# Reading a minibinder interface on peptide deformylase

A tryptophan beside two glutamates, all in one helix, is the landmark of this site on peptide deformylase from Endopterygota. The binder is a 69-residue helical miniprotein, and each design adds substitutions to the current lead, meaning the best sequence so far. All structures and binding effects here are computed, and none is measured.

Target: MGVTRKVLNWYARLAPAHGKTTPPFEHVVQIGDPTLRKVSEPVPIDKIKTTEIQTIIKKLEYVISKYGSLGMSAPQIGVNLRIFAMRHTVKQIASVPGDLARLRGMEEIPFTVYINPKLKVVDYTKIIHSEGCESVQGYLADVPRYKAVQVTGLNAEGVERSQVYKDWSARIAQHEMDHLDGKIYTDIMDRKTLTCSCWEEVNLSKGKLVIPFSPQ

Starting binder: SLEKVVEYMVRYARKYFPGRPESFVDHMYELAKSEGVYRLKLRRRGLPSDLSEEESFEVIREAYRRLKE

The two are predicted to dock like this:
Amino acid sequence: MGVTRKVLNWYARLAPAHGKTTPPFEHVVQIGDPTLRKVSEPVPIDKIKTTEIQTIIKKLEYVISKYGSLGMSAPQIGVNLRIFAMRHTVKQIASVPGDLARLRGMEEIPFTVYINPKLKVVDYTKIIHSEGCESVQGYLADVPRYKAVQVTGLNAEGVERSQVYKDWSARIAQHEMDHLDGKIYTDIMDRKTLTCSCWEEVNLSKGKLVIPFSPQ
Amino acid sequence: SLEKVVEYMVRYARKYFPGRPESFVDHMYELAKSEGVYRLKLRRRGLPSDLSEEESFEVIREAYRRLKE
């Protein structure tokens, strides 16, 4: 009755899943999912405006908004295609201490999609900041990133766009580009800085803390 | 008043993030993604835990400002 019932109750605590149980997902996959380690495949240009690709783009926008994240890659919603998105709203920047936001060079990014992106380093200065990932939920670590990068790729209309990103925006772009190459921030983090953000609450709850892998 | 929450956050940051106030901010923002966990943290300290999202951000910003002083 004890262990078997508690194990069953743990599984029974899974909320009913609403949305797709096959890709593209309405949630973010976790480290260990094989899709995060694949090199993503290019999108054929003549397929960009198809319902399939446009649906993936809409799911990226939904998931990035749902999680309040600054970037999201197609592999994170179970799709092995070279697509990522960025979004950094004025409200999100305003939630950060103003001095810190300025020091980090945080700038508004409207919802922006890159299809078949290429990334070129423009400023090789490495800046170290704490990073997290929705696919490594609840953890942070110090990660070195280049200070400025240029991203070139196709937008949702199939039109080529190029943008130089600096500071925090460059960090976001590099993080998302890495996902398309099967790389995760834990590959390059300062290993001794890996931290569970709720470590104290684990102790306060006597190890009985429950955290869902999706908002809500 | 949220003053007691800010005071707690400053003490917490000084204890666990000495000399690293930006890491404290990043930690708290990651923690706050789990709303129930954030409320648990405050409740176990006898602090107001019914903070709105904006109040939570304001507490973190004010704590950061004090840590930079």

## Around the target's Trp199 helix

The first design is Ser34→Leu, in a binder loop where serine only grazes target Ile211. The complex is predicted to be far weaker than with the starting sequence, which remains the lead. The variant has no reliable docked position. Leucine may crowd the interface or disturb the turn between helices 2 and 3.

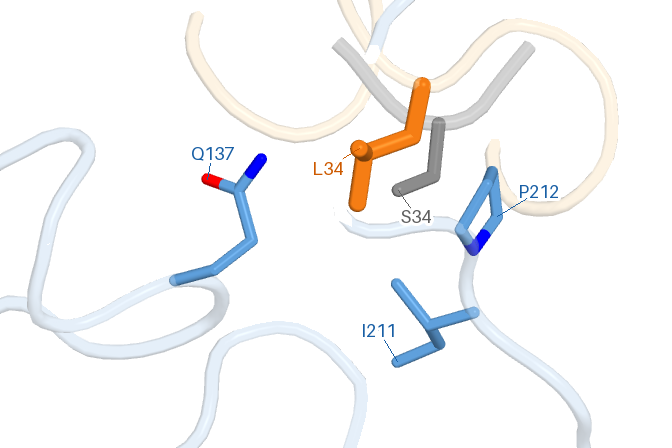
Ser34→Leu near target Gln137, Ile211 and Pro212, with the old side chain gray, the new one orange and target residues blue. Dashes in these pictures mark polar contacts in a single prediction; a bond that most other predictions lack is treated as absent in the text.

Tyr16→Leu replaces a helix 1 ring that rests on target Trp199. This binder is predicted to stick less well than the current lead. Leucine still reaches Trp199, but binder Tyr12 loses target Glu200. A broad ring probably covers the indole better and may help position its neighbor.

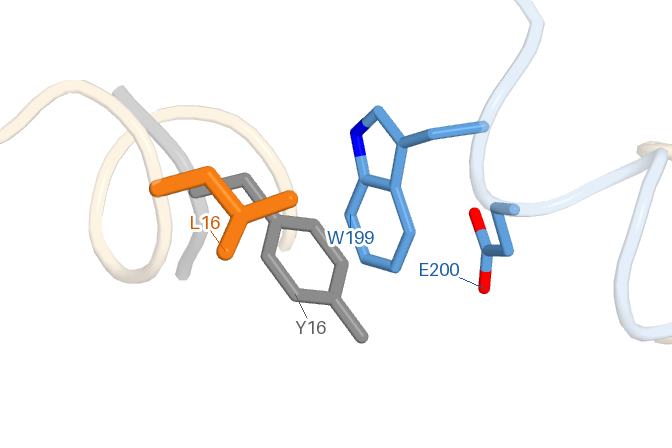
Tyr16→Leu beside target Trp199 and Glu200.

Leu31→Tyr alters a helix 2 residue lying against target Ser197, Cys198 and Glu201. Of the two, the current lead is the better predicted binder. Tyrosine keeps those contacts and adds hydrogen bonds to Glu201 and the Ser197 backbone. These may not repay the cost of fitting and desolvating a larger, more polar group.

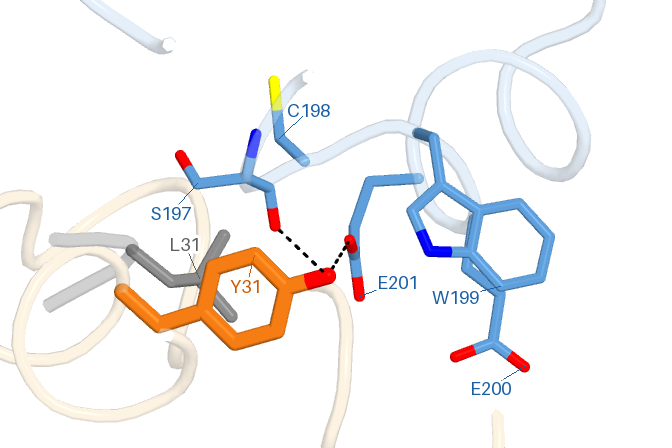
Leu31→Tyr against the target stretch from Ser197 to Glu201.

Next come Arg44→Ile and Phe57→Gln together. The arginine lies along target Leu204 and hydrogen-bonds to its backbone, while the phenylalanine rests on target Ser95. In the model, the pair severely impairs binding, and no dependable pose emerges. Isoleucine cannot make arginine's hydrogen bond and glutamine lacks a ring, but either loss could be responsible.

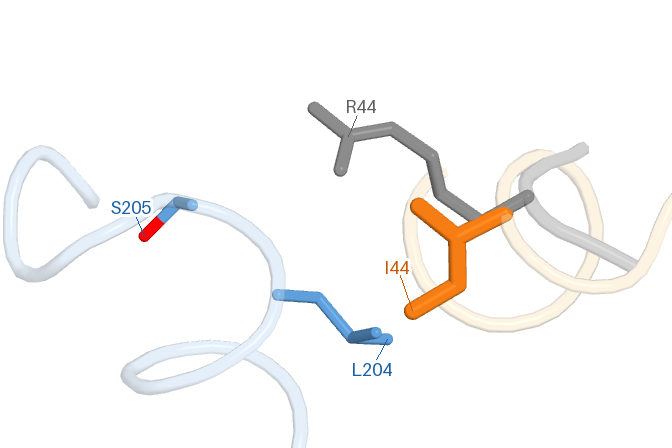
Arg44→Ile near target Leu204 and Ser205, with the variant overlaid on the earlier design's pose.

Tyr8→Ala with Leu40→Gln changes one residue that brushes target Glu200 and another that sits against target Glu201. The modeled complex is weaker than the current lead's. Ala8 makes no lasting contact, Gln40 just skims target Leu209, and binder Tyr12 again leaves Glu200. Lost nonpolar packing is a plausible cause, though the two effects cannot be separated.

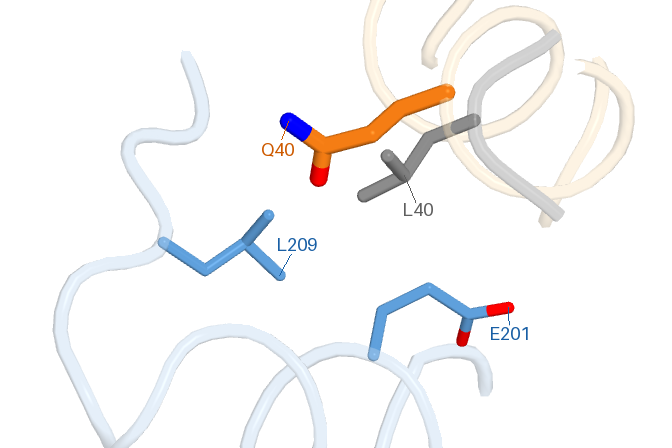
Leu40→Gln near target Glu201 and Leu209.

## Helix 4 and the edges of the interface

Phe57→Tyr adds a hydroxyl to the helix 4 ring on target Ser95. This binder is predicted to stick better and becomes the current lead. Tyr57 keeps the same contact. Elsewhere, binder His27 gains a hydrogen bond to target Ser197, and binder Tyr29 loses one to the target's Val96 backbone. The hydroxyl may suit this polar edge, but the contacts offer no clear explanation.

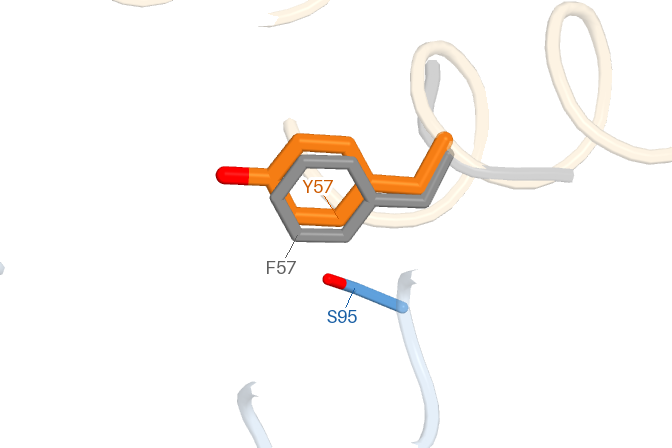
Phe57→Tyr beside target Ser95.

Ser34→Leu returns, now alongside Tyr57, replacing the serine that lightly touches target Ile211. The current lead is by far the better predicted binder of the two. Once more the variant cannot be placed reliably, which suggests a problem local to this loop.

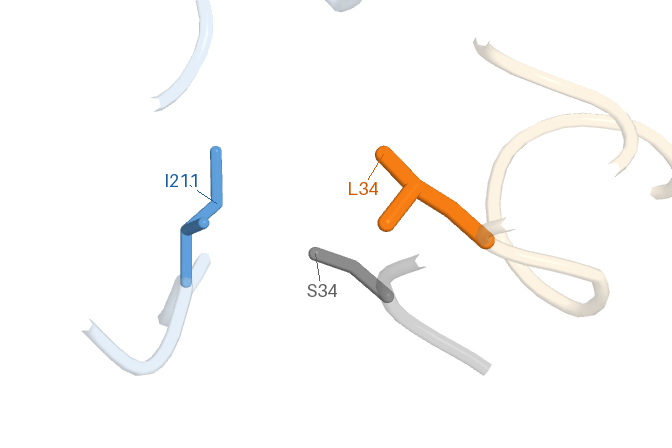
Ser34→Leu near target Ile211.

Arg45→Ala removes a helix 3 salt bridge to target Glu200. It appears to leave modeled binding about the same, so the lead is unchanged. Alanine has no steady partner, and binder His27 shifts its hydrogen bond to the backbone of target Ser197. The bridge may be dispensable because binder Lys41 also pairs with Glu200.

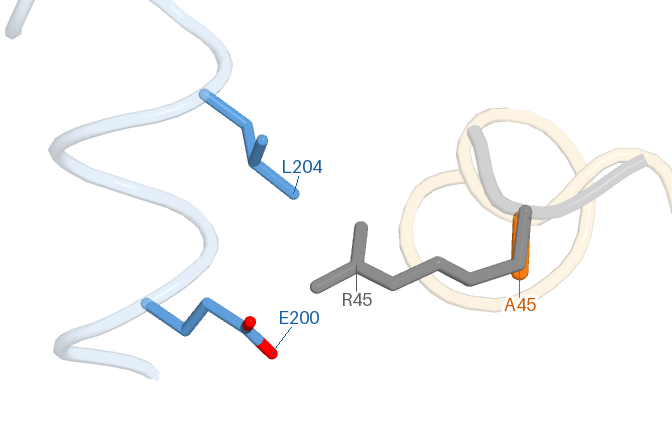
Arg45→Ala near target Glu200 and Leu204.

Tyr64→Phe takes the hydroxyl off a ring covering target Pro97 and Leu100. The complex is predicted to be less tight than the current lead's. Phenylalanine retains both contacts, and His27 shifts much as it does with Ala45, so neither explains the drop. The hydroxyl may be useful where the ring meets solvent.

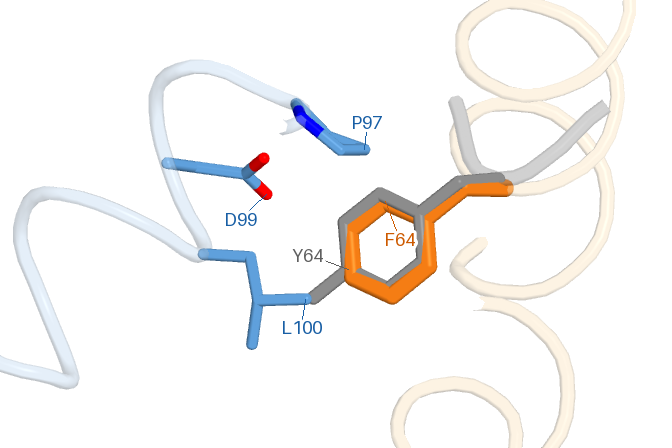
Tyr64→Phe near target Pro97, Asp99 and Leu100.

Glu22→Val changes a residue early in helix 2 that leans on target Leu100. This binder is expected to stick about as well as the current lead, and it is not carried forward. Valine also touches Leu100, and binder Lys68 gains a salt bridge to target Asp99. Position 22 apparently does not require a charge.

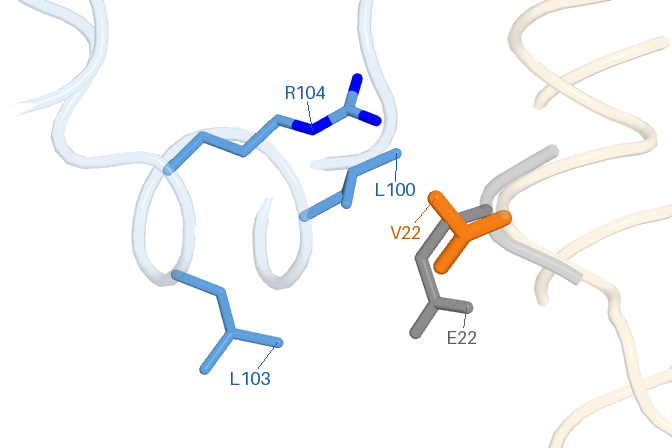
Glu22→Val near target Leu100, Leu103 and Arg104.

## Helix 2 and neighboring polar contacts

Tyr29→Leu replaces a ring that lies over target Ser95 and Val96 and hydrogen-bonds to the Ser95 backbone. Between variant and current lead, the prediction strongly favors the lead. No trustworthy pose is found for the variant. Leucine offers neither a flat face nor a side-chain hydrogen bond, and either could matter.

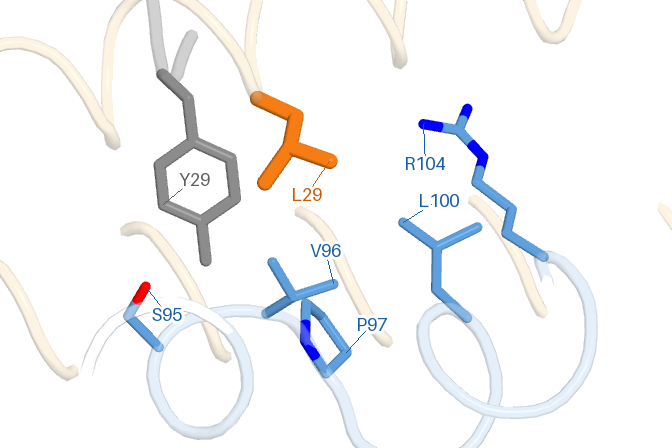
Tyr29→Leu near target Ser95, Val96, Pro97, Leu100 and Arg104.

Asp26→Glu lengthens an acid that forms a salt bridge with target Arg104 and sits against target Ser130. Modeled binding suffers badly, and the binder's placement becomes uncertain. Since the charge is unchanged, geometry is the likely issue: an extra methylene may push the carboxylate out of a snug position.

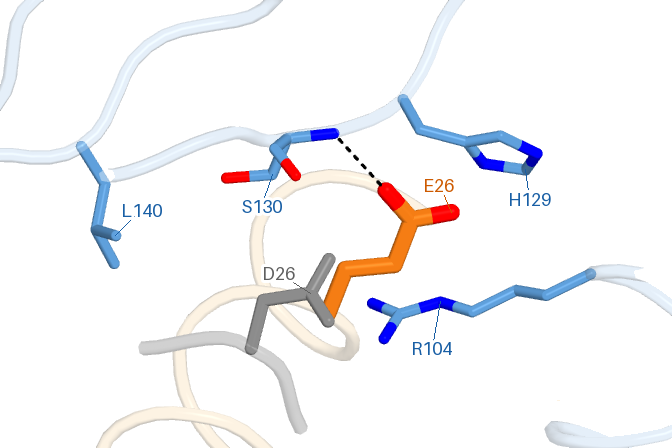
Asp26→Glu among target Arg104, His129, Ser130 and Leu140.

Tyr29→His revisits the ring on target Ser95 and Val96. The complex is predicted to be tighter, and this design becomes the current lead. Histidine preserves both contacts and the hydrogen bond to the Ser95 backbone. Taken with the leucine result, this suggests that the position needs a hydrogen-bonding ring, and that a compact one fits better.

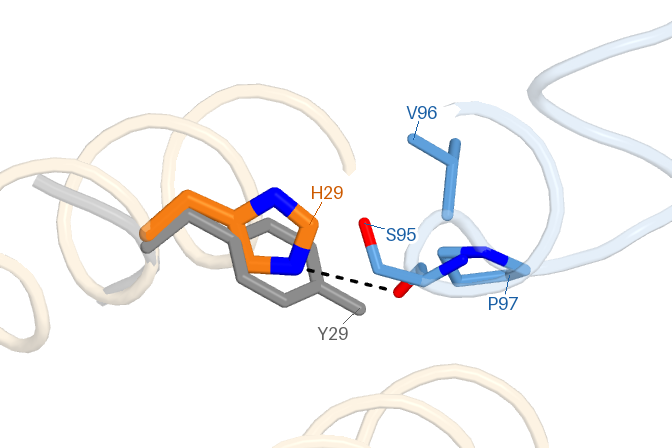
Tyr29→His beside target Ser95, Val96 and Pro97.

Arg20→Tyr sits in the loop before helix 2, where arginine forms a salt bridge with target Asp142. This binder is predicted to stick far worse than the current lead. Tyrosine finds no stable contact, binder Glu30 loses its hold on target Gly138, and binder Val37 leaves target Ile211. The charge pair probably helps seat the binder well beyond its own loop.

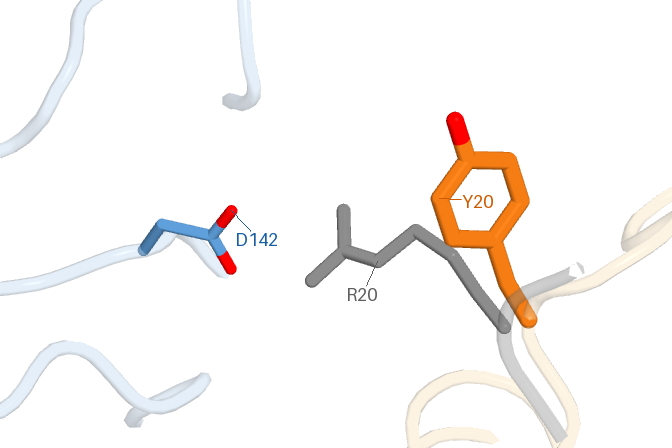
Arg20→Tyr near target Asp142.

Lys33→His is paired with Arg61→Trp. The lysine forms a salt bridge with target Glu134, while the arginine lies across target Ser95, Val96 and Pro97 and hydrogen-bonds to the backbone of target Ala94. The current lead is much the better predicted binder. His33 only grazes target Gly68. Trp61 covers Ala94 through Pro97 and bonds to the Ser95 backbone, while binder His29 loses its packing against Ser95. The missing salt bridge, the bulky indole or both could be at fault.

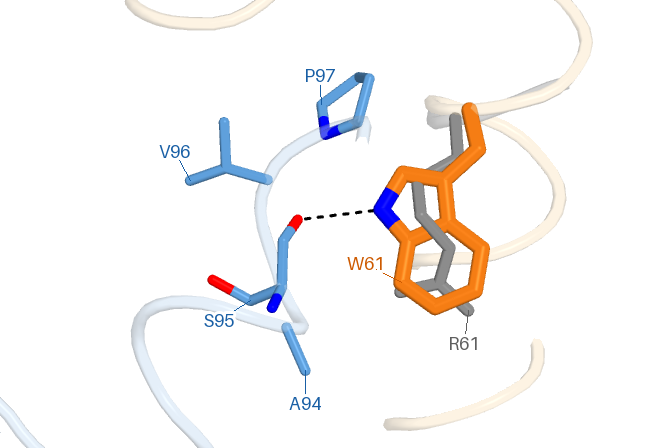
Arg61→Trp over target Ala94, Ser95, Val96 and Pro97.

## The ends of helix 2 and their surroundings

Leu31→His changes a leucine that, in this lead, rests on target Ser197. It appears to impair binding in the model. Histidine touches target Ser197, Cys198 and Glu201 and hydrogen-bonds to Glu201. As with tyrosine, the added bond brings no net benefit, suggesting that this spot prefers an aliphatic side chain to a polar ring.

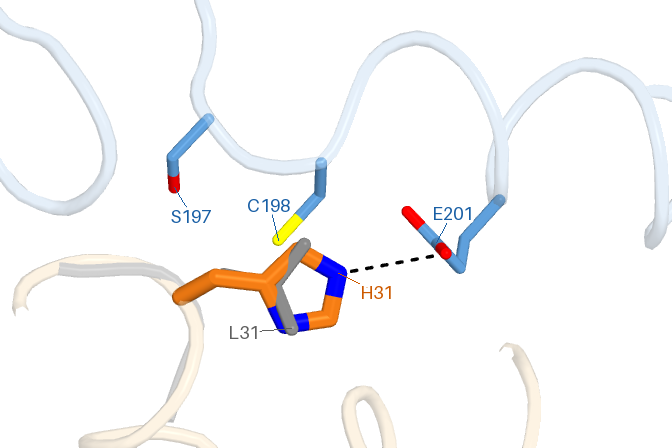
Leu31→His against target Ser197, Cys198 and Glu201.

Glu22→Asp comes with Glu35→Pro. Glu22 touches target Leu100, whereas Glu35, at the start of helix 3, has no consistent target partner. The complex is predicted to be tighter, making this the current lead. Asp22 stays on Leu100, Pro35 makes no steady contact, and binder Leu31 moves from target Ser197 to Cys198. The contacts explain little. Aspartate and proline both suit helix beginnings and may stabilize the fold, but neither is tested alone.

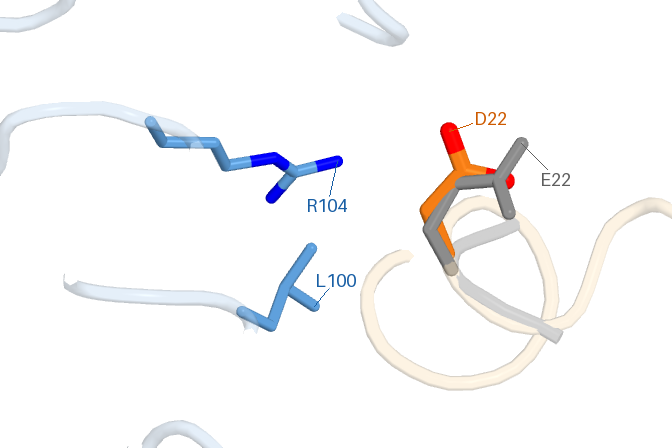
Glu22→Asp near target Leu100 and Arg104.

Leu31→Glu and Tyr57→Arg replace the residues resting on target Cys198 and Ser95, respectively. This binder is expected to stick less well than the current lead. Glu31 lands near the like-charged target Glu201, while Arg57 still touches Ser95. Binder Arg44 gains a salt bridge to Glu201, but binder His29, Val37 and Leu40 each lose packing. Charge repulsion is a reasonable suspect, although losing the ring at 57 may also contribute.

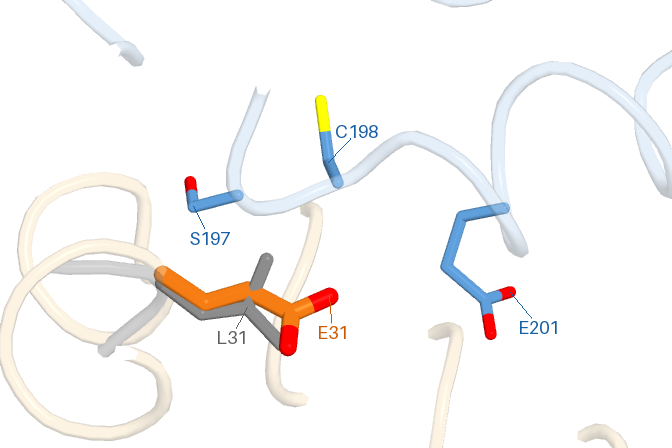
Leu31→Glu near target Ser197, Cys198 and Glu201.

## What the target wants from a binder

The best design overall carries Glu22→Asp, Tyr29→His, Glu35→Pro and Phe57→Tyr. It is predicted to bind far better than the starting sequence, and its interface is modeled with confidence.

Final binder: SLEKVVEYMVRYARKYFPGRPDSFVDHMHELAKSPGVYRLKLRRRGLPSDLSEEESYEVIREAYRRLKE

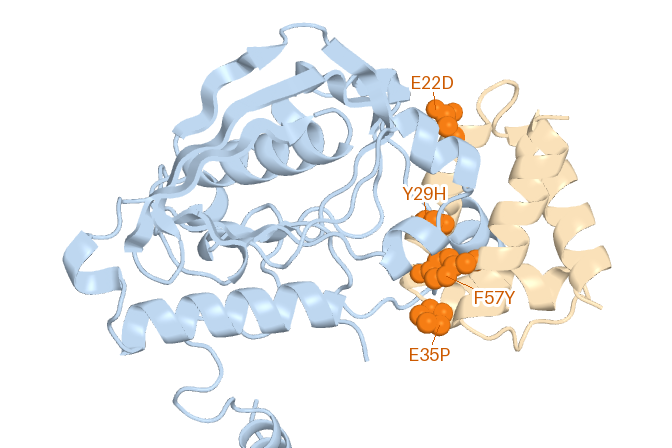
The final complex, with the target pale blue, the binder pale orange and side chains that differ from the start as orange spheres.

Along the target's Ala94 to Leu100 stretch, the predictions favor polar rings on the binder: histidine at 29, and tyrosine over phenylalanine at 57 and 64. Against target Trp199 they favor the aromatic Tyr16. Beside target Cys198 they favor Leu31 over polar rings, even when those add hydrogen bonds.

The charged anchors with the clearest support are binder Arg20 opposite target Asp142 and the short Asp26 opposite target Arg104. Binder Lys33, Leu40, Arg44 and Arg61 also look worth keeping, though each is changed only as part of a pair. Binder Val25, His27, Glu30, Val37 and Lys41 make modeled contacts but are untested. Positions 22 and 45 appear tolerant, and Asp22 with Pro35 is favored as a combination.

The predictions argue most strongly against leucine at 29 or 34, glutamate at 26 and tyrosine at 20. More tentatively, they discourage an acid at 31, next to target Glu201.